Interviewer: What is the target, and where does the binder sit on it?

Designer: It is the abasic site processing protein from the Terrabacteria group. A 78-residue minibinder lays three helices and their loops across a site made of target loops, helices and strands. Every structure and binding effect here is computed, and none is measured in a laboratory.

Interviewer: The target sequence is: MCGRFTITVTIDELLSRYLLESVPFRYIPRYNAAPGQMITSIIAHKGKNRIGQLKWGLVPSWAKDDKMGYKSINARAETLQEKPSFKKIIHNKRCVIPVDGFYEWKKTNGIKQPMRIQLKNNKLFSLAGLYDTWINADGEKLHSCTIITTEPNQLMSNIHDRMPVILNQEEEHQWLDHENYHFNTVMNLFKPYPSDKMKVYPVSNMVGNVNNDSPECIEEYTEPLLF

The starting binder is: DEDEEALEEEAYRLQNIVLDYLFDNDLLDGENEDPELLAEADRLYDEYAKVARKFYYLRGDAGDAYMDRVLNGEDDDQ

The two are predicted to dock like this:
């Protein structure tokens, strides 16, 4: 499951990659983005990309309270059409989450080693997401999202039993085009990203603590030299 | 400043507890519907949420009216 990611790029890199004129909120690079936080998100509206922030943890519009959010950090591609939280919104409430890496914990002999995963040839890439809007009893809106997961590719299968759905630029365009929902086209986008285009390295256990959000989080972990 | 810093530390501590529980019990994607695990997750979330609401209120991070305009397309004319 995808539960942590990074977006450490500059505003200029973000604007260039997604063809945006500006970022209309305070953008801060994130080295340890976690569930329940507001995360940078992109939708397409009237043929143009719009950047905003969505709370990570989807609360469906029909929910009685906001607790469903912590149960919808991820959405499995295989069951989207069956789940009440996702089956309606996949038609017209699709988004992408810009990232430059994500974390997964590799379990070996009871020890959990955090690993950072990146693309080899693209610093900034898109995770497929869904969003919804929930209105509380006071009429206040909560805009929230989930990240879609799929079966792991061979690289990721050595680390975890799920991976996020990663979209290339053509797939991203098809995903964000809400006016042309086509079941077979959308389902074909959920294939695992090719292993040979991805790289992985270990990072410090400090990333396990959501309070740690600094450049040290993305440094490759090496055993200290002993004297 | 000590009250805000202490509240922030407690919010992070509780958030780590909630996330660790959800992660360790495979509760992040709604596929695990074990009622005992879900009841404990709800309890842990409730403890976190009490502190998180106080933390957000003190910092003024309530709702995002700007995001509502973006998602509804009301910012198109800027």
């Amino acid at each position: 499951m995808c539960g942590r990611f990074t977006i450490t790029v500059t505003i200029d890199e973000l604007l260039s990659r997604y063809l945006l004129e500006s970022v209309p909120f305070r953008y801060i690079p994130r080295y340890n983005a976690a569930p329940g936080q507001m995360i940078t998100s992109i939708i397409a509206h009237k043929g143009k990309n719009r950047i905003g922030q969505l709370k990570w943890g989807l609360v469906p519009s029909w929910a009685k309270d906001d607790k469903m959010g912590y149960k919808s950090i991820n959405a499995r591609a295989e069951t989207l059409q069956e789940k009440p939280s996702f089956k309606k919104i996949i038609h017209n409430k699709r988004c992408v989450i810009p990232v430059d890496g994500f974390y997964e914990w590799k379990k070996t002999n009871g020890i959990k080693q955090p690993m950072r995963i990146q693309l080899k040839n693209n610093k900034l890439f898109s995770l497929a997401g869904l969003y919804d809007t929930w209105i509380n009893a006071d009429g206040e809106k909560l805009h929230s999202c989930t990240i879609i997961t799929t079966e792991p590719n061979q690289l990721m299968s050595n680390i975890h039993d799920r991976m996020p759905v990663i979209l290339n630029q053509e797939e991203e365009h098809q995903w964000l085009d809400h006016e042309n929902y086509h079941f077979n086209t959308v389902m074909n986008l959920f294939k695992p990203y090719p292993s040979d285009k991805m790289k992985v390295y270990p990072v410090s256990n400090m990333v396990g603590n959501v309070n740690n959000d600094s450049p040290e989080c993305i440094e490759e972990y090496t055993e200290p030299l002993l004297f | 400043d000590e009250d805000e810093e202490a509240l922030e530390e407690e919010a992070y501590r509780l958030q780590n507890i909630v996330l660790d529980y959800l992660f360790d019990n495979d509760l992040l994607d709604g596929e695990n519907e074990d009622p005992e695990l879900l009841a404990e997750a709800d309890r842990l979330y409730d403890e976190y949420a009490k502190v998180a609401r106080k933390f957000y209120y003190l910092r003024g991070d309530a709702g995002d009216a700007y995001m509502d305009r973006v998602l509804n397309g009301e910012d198109d004319d800027q």

Each trial makes a swap in the template, meaning the best binder so far. D61S: keep or toss, binding-wise?

Designer: Keep; predicted binding improves, and S61 enters the template. Neither aspartate nor serine holds a lasting target contact from this loop position. The benefit may be indirect, since binder Y66, V70 and G73 gain contacts with target I51, I43 and H45, respectively.

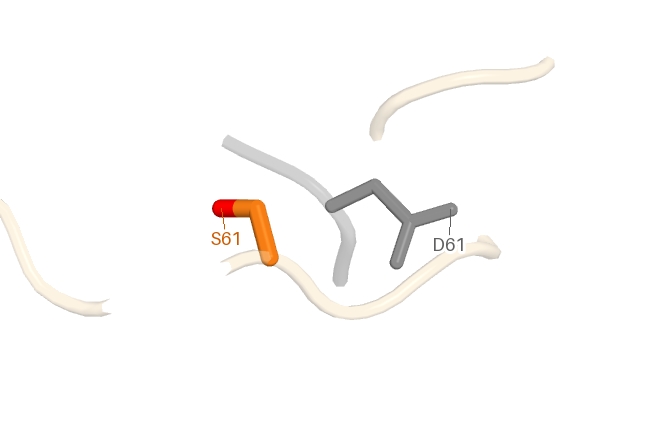
D61S, with the old binder overlaid on the new pose, old side chain gray and new orange; target residues, blue in close-ups, are too distant to appear. These views use one predicted model apiece and draw its polar contacts as dashes; the text follows the consensus of the predictions, so the two can differ.

Interviewer: Does Q15F lose or gain affinity relative to the template?

Designer: It is predicted to lose a great deal. In helix 1, binder Q15 hydrogen-bonds to the backbone of target P35 and rests against V210. With phenylalanine, the binder cannot be placed reliably. The ring cannot make that bond and may be too bulky.

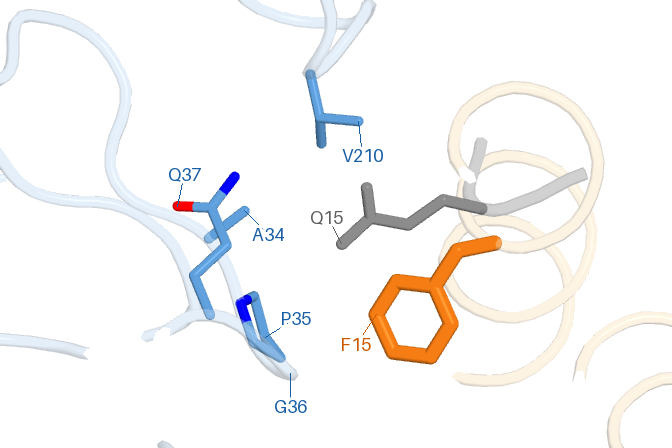
Q15F beside target A34, P35, G36, Q37 and V210.

Interviewer: Describe how Y56F binds compared with the template.

Designer: About as well, in the prediction, so the template stands. Binder Y56, in helix 2, only grazes target G36, and phenylalanine has no consistent partner. The hydroxyl seems to contribute little.

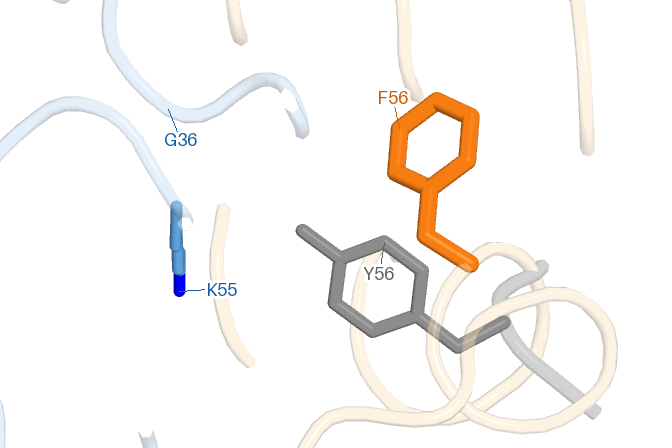
Y56F with target G36 and K55.

Interviewer: Is D29E expected to keep, gain or lose binding?

Designer: It is expected to lose heavily. Binder D29, in the loop after helix 1, lies against target N74 and forms a salt bridge with R76. Glutamate leaves the binding pose uncertain. The charge is unchanged, which suggests that side-chain length matters here.

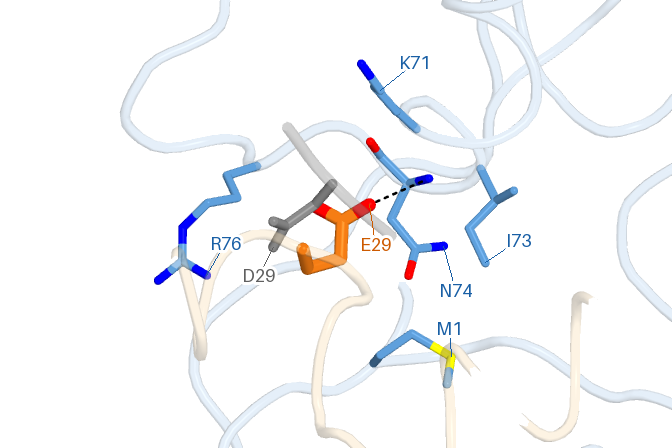
D29E among target M1, K71, I73, N74 and R76.

Interviewer: Is binding enhanced by N16E?

Designer: No, predicted binding is diminished. Binder N16, in helix 1, fits against target N209 and V210, hydrogen-bonding to the former and to the latter's backbone. Glutamate merely brushes G208 and N209. It is longer and cannot donate a hydrogen bond, either of which could spoil the fit.

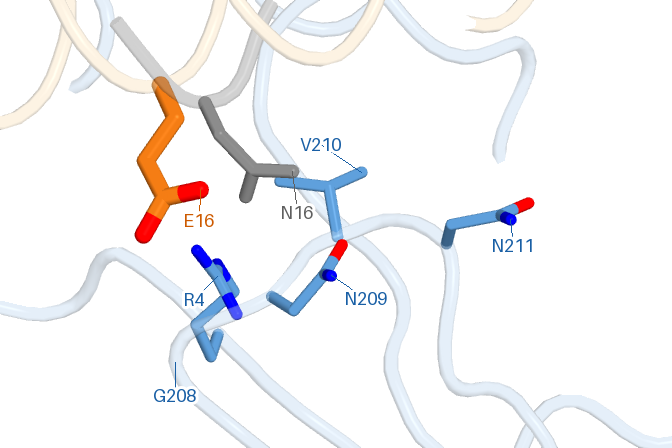
N16E with target R4 and G208 through N211.

Interviewer: Is binding preserved, improved or reduced following Y12A?

Designer: Roughly preserved, as modelled, and the template is unchanged. Binder Y12, in helix 1, leans on target V210 and N211, which alanine hardly reaches. A large side chain can sit at the interface and apparently add little.

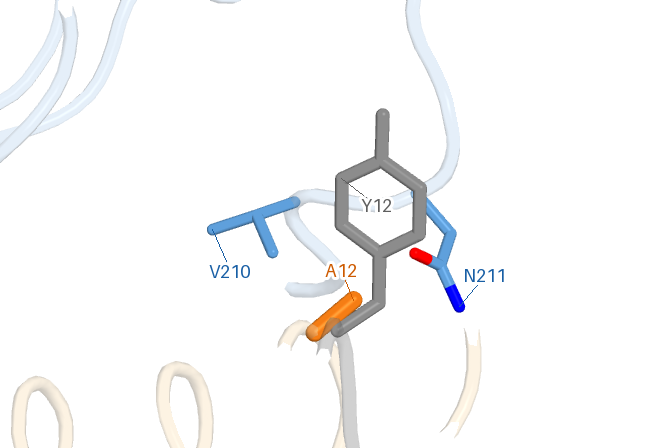
Y12A beside target V210 and N211.

Interviewer: N16H: keep or toss?

Designer: Toss; predicted binding worsens sharply. Where asparagine bonds to target N209 and V210, histidine yields no trustworthy arrangement of the complex. Taken with the glutamate result, this suggests that the spot needs a compact amide, and polarity alone is insufficient.

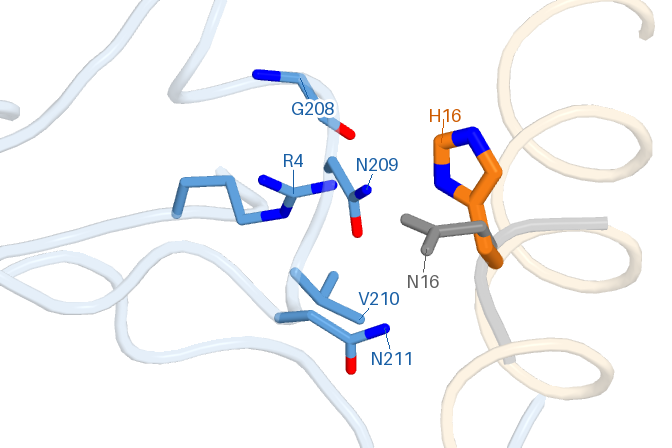
N16H with target R4 and G208 through N211.

Interviewer: Does F23H lose or gain affinity?

Designer: It gains predicted affinity, and H23 joins S61 in the template. Binder F23, near the end of helix 1, sits against target G3, whereas histidine only skims K107. A smaller, more polar ring may suit these surroundings, but the contacts don't explain the gain.

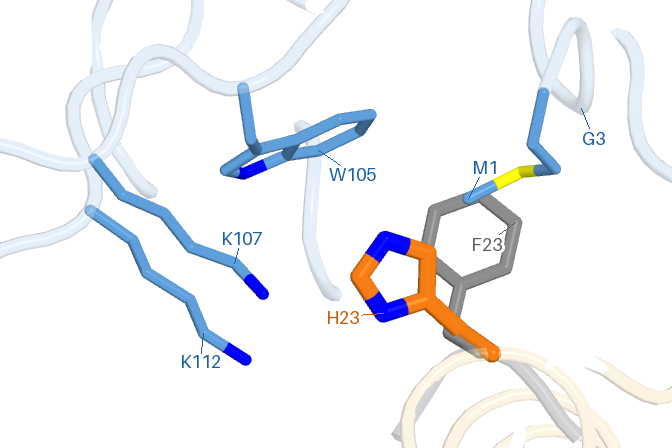
F23H among target M1, G3, W105, K107 and K112.

Interviewer: How does L38Q bind compared with that template?

Designer: More weakly, by the prediction. Binder L38, in helix 2, presses against target K71, and its backbone hydrogen-bonds to Y70. Glutamine trades these for a hydrogen bond to K71. Lysine has a long hydrocarbon stem, and covering it may be worth more than the new polar contact.

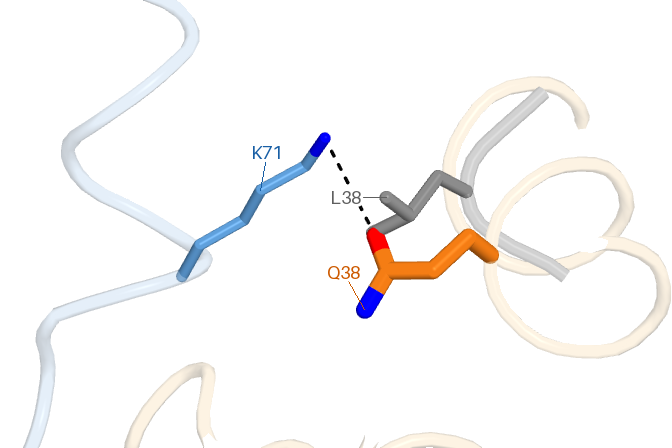
L38Q beside target K71.

Interviewer: Should we expect D68Q to keep, gain or lose binding?

Designer: Expect it to lose binding. Binder D68, in helix 3, makes a salt bridge with target K141. Neutral glutamine gives that up and has only glancing contact with Q53 and H143. Binder L71 also leaves target I43, so the effect may spread along the helix.

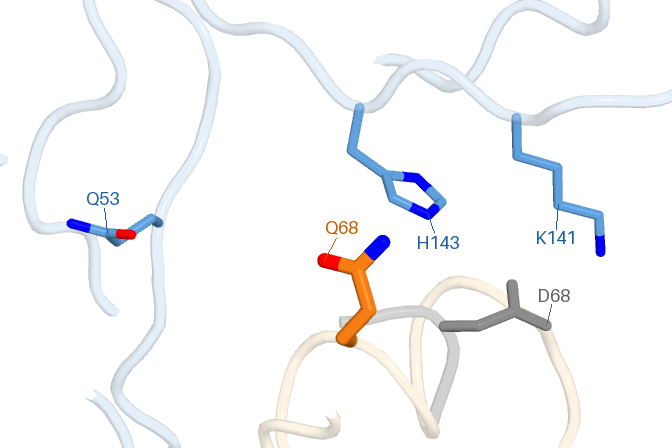
D68Q with target Q53, K141 and H143.

Interviewer: Does D68S enhance binding?

Designer: No, modelled binding is diminished. Serine hydrogen-bonds to target H143 but gives up the K141 salt bridge, and binder L71 again parts from target I43. The new bond apparently cannot replace what aspartate provides.

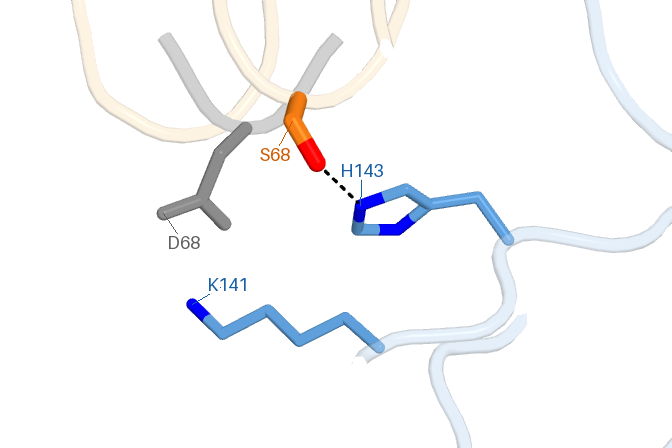
D68S with target K141 and H143.

Interviewer: After M67D, is binding preserved, improved or reduced?

Designer: Reduced, according to the prediction. Binder M67, in helix 3, lies across target strand residues G52, Q53 and H143, while aspartate makes no sustained contact. A short, charged side chain probably cannot cover that surface and prefers to stay in water.

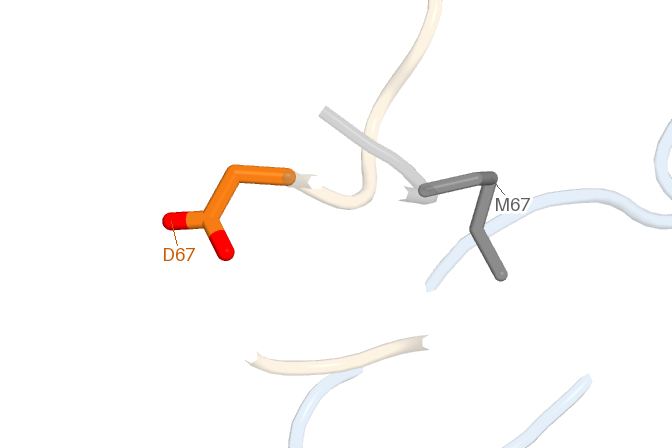
M67D, with the old binder overlaid on the new pose and no target residue near enough to draw.

Interviewer: Keep or toss L71K?

Designer: Toss; computed binding worsens. Binder L71, in helix 3, nestles among target I43, L54, Y131 and H143. Lysine abandons them and just grazes H45. The likely reason is the cost of burying a charge in a largely hydrophobic patch.

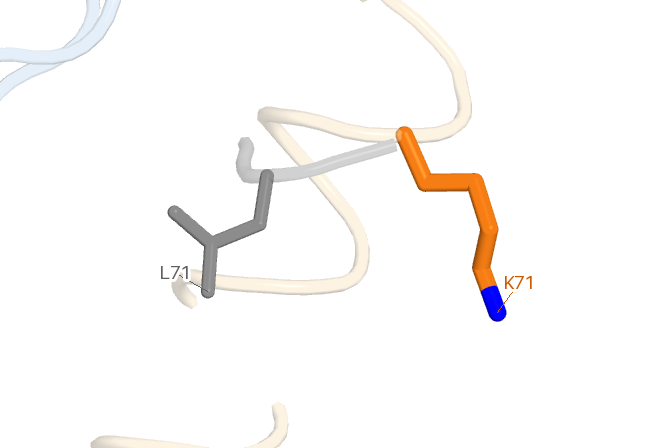
L71K, with the old binder overlaid on the new pose and no target residue within drawing range.

Interviewer: Does M67Y lose or gain affinity?

Designer: Neither, as predicted, so methionine stays. Tyrosine keeps the contacts with target G52, Q53 and H143, extends to I43, R50, I51 and L54, and hydrogen-bonds to S41 and nearby backbone. Meanwhile, binder D68 loses its salt bridge and binder Y66 its bond to target I51. Those losses may offset the gains.

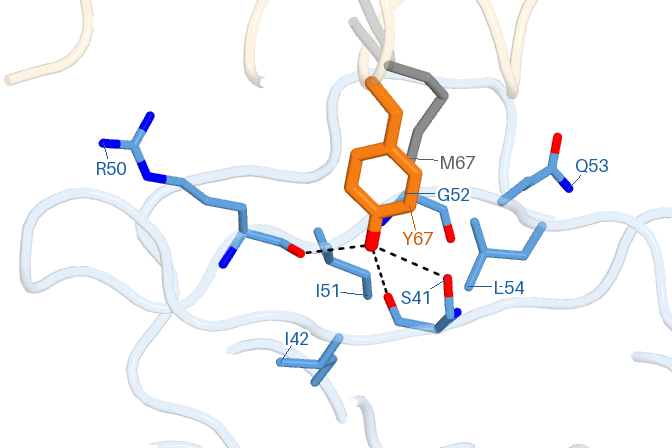
M67Y among target S41, I42 and R50 through L54.

Interviewer: Describe how D64Y binds relative to the template.

Designer: It is predicted to bind more tightly, and Y64 is carried forward. Binder D64, in helix 3, scarcely reaches target H143. Tyrosine settles against M38, Q53 and H143 and hydrogen-bonds to the backbones of K141 and H143. Binder G63 also gains a backbone bond with target Q53. The ring plausibly fills unused space while its hydroxyl anchors it.

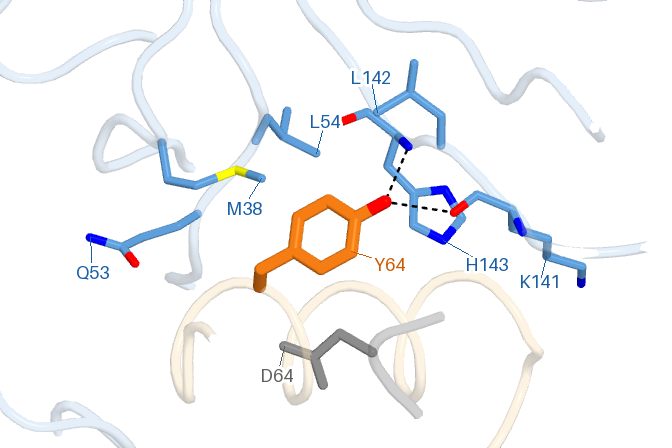
D64Y, with the old binder overlaid on the new pose, among target M38, Q53, L54 and K141 through H143.

Interviewer: Is D68L expected to keep, gain or lose binding?

Designer: A large loss is expected. In this template, binder D68 touches target H143 and hydrogen-bonds to it, and leucine keeps the contact without the bond. Binder S61 and G63 also lose their bonds to target Q53, and binder Y64 its bond to target K141. Glutamine, serine and leucine all remove the negative charge, which may help seat this helix.

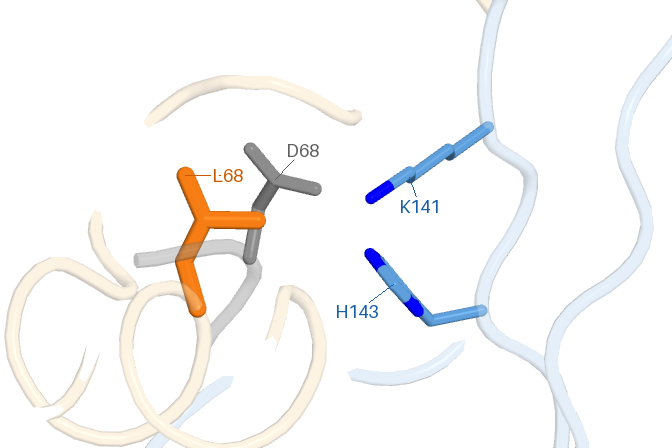
D68L beside target K141 and H143.

Interviewer: Is binding enhanced by A41L?

Designer: No, predicted binding is essentially unaltered, and alanine stays. Either residue meets target Y70 from helix 2. Binder Y45 gains a hydrogen bond to target D66, while binder D42 loses some contact with target Y70. The extra bulk seems tolerated without net benefit.

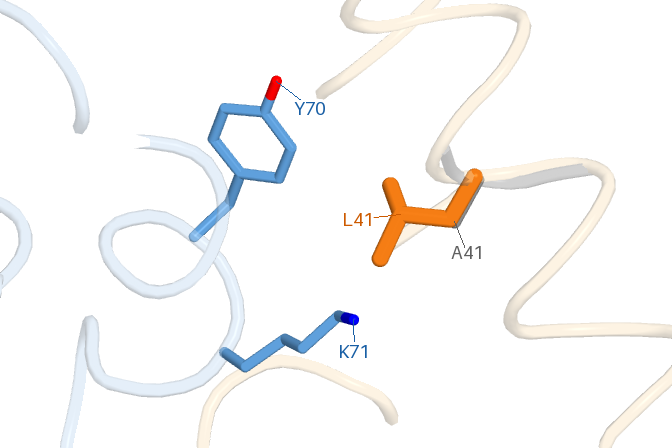
A41L with target Y70 and K71.

Interviewer: Is binding preserved, improved or reduced following D20P?

Designer: Preserved, in the prediction, and the template keeps aspartate. Binder D20, in helix 1, has only a faint contact with target G208, and proline has none that persists. Proline usually disrupts helices, so this result shouldn't be read as a general license to use it there.

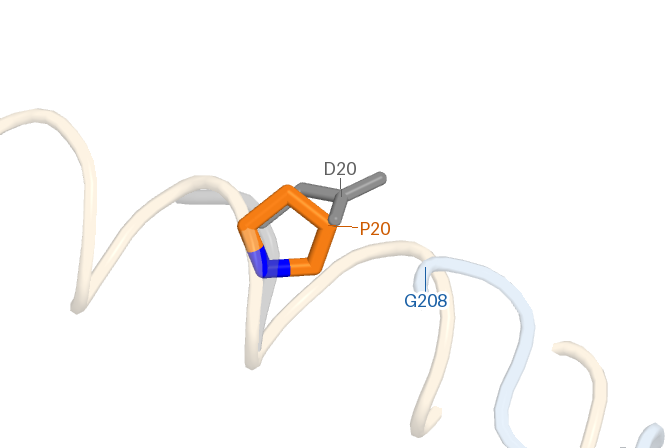
D20P with target G208.

Interviewer: Which design ranks best overall?

Designer: The one carrying F23H+D61S+D64Y. Its predicted binding is far better than that of the start, and its interface is modelled with confidence.

Its sequence is: DEDEEALEEEAYRLQNIVLDYLHDNDLLDGENEDPELLAEADRLYDEYAKVARKFYYLRGSAGYAYMDRVLNGEDDDQ

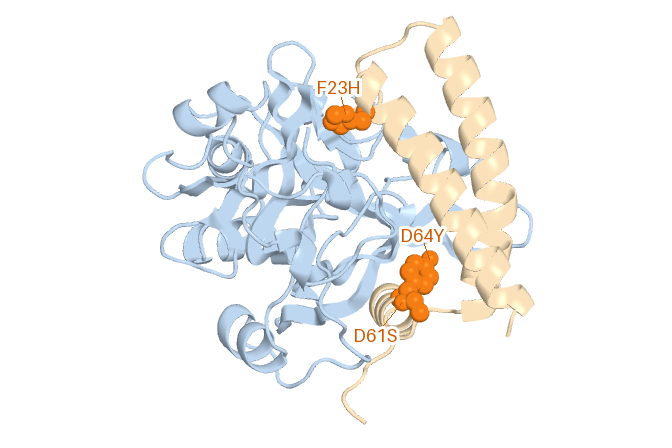
The whole final complex, target pale blue and binder pale orange, with the side chains of F23H+D61S+D64Y as orange spheres.

Interviewer: What does this target want from a binder?

Designer: The predictions favor closely fitted polar side chains in helix 1 and the following loop: glutamine at binder position 15 for the backbone of target P35, asparagine at 16 for target N209 and V210, and aspartate at 29 for target R76. In helix 2, they prefer leucine to glutamine at 38, beside target Y70 and K71.

Along helix 3, they favor covering the target's strands, with tyrosine at binder position 64, methionine or tyrosine at 67, and leucine at 71, while aspartate at 68 faces target K141 and H143. They also prefer histidine at binder position 23 and serine at 61, for less clear reasons. Positions 12, 20, 41 and 56 tolerate the swaps tried.

They argue against putting charge at binder positions 67 or 71, removing it at 68, or enlarging the side chains at 15, 16 and 29, where even a conservative change can carry a large predicted cost.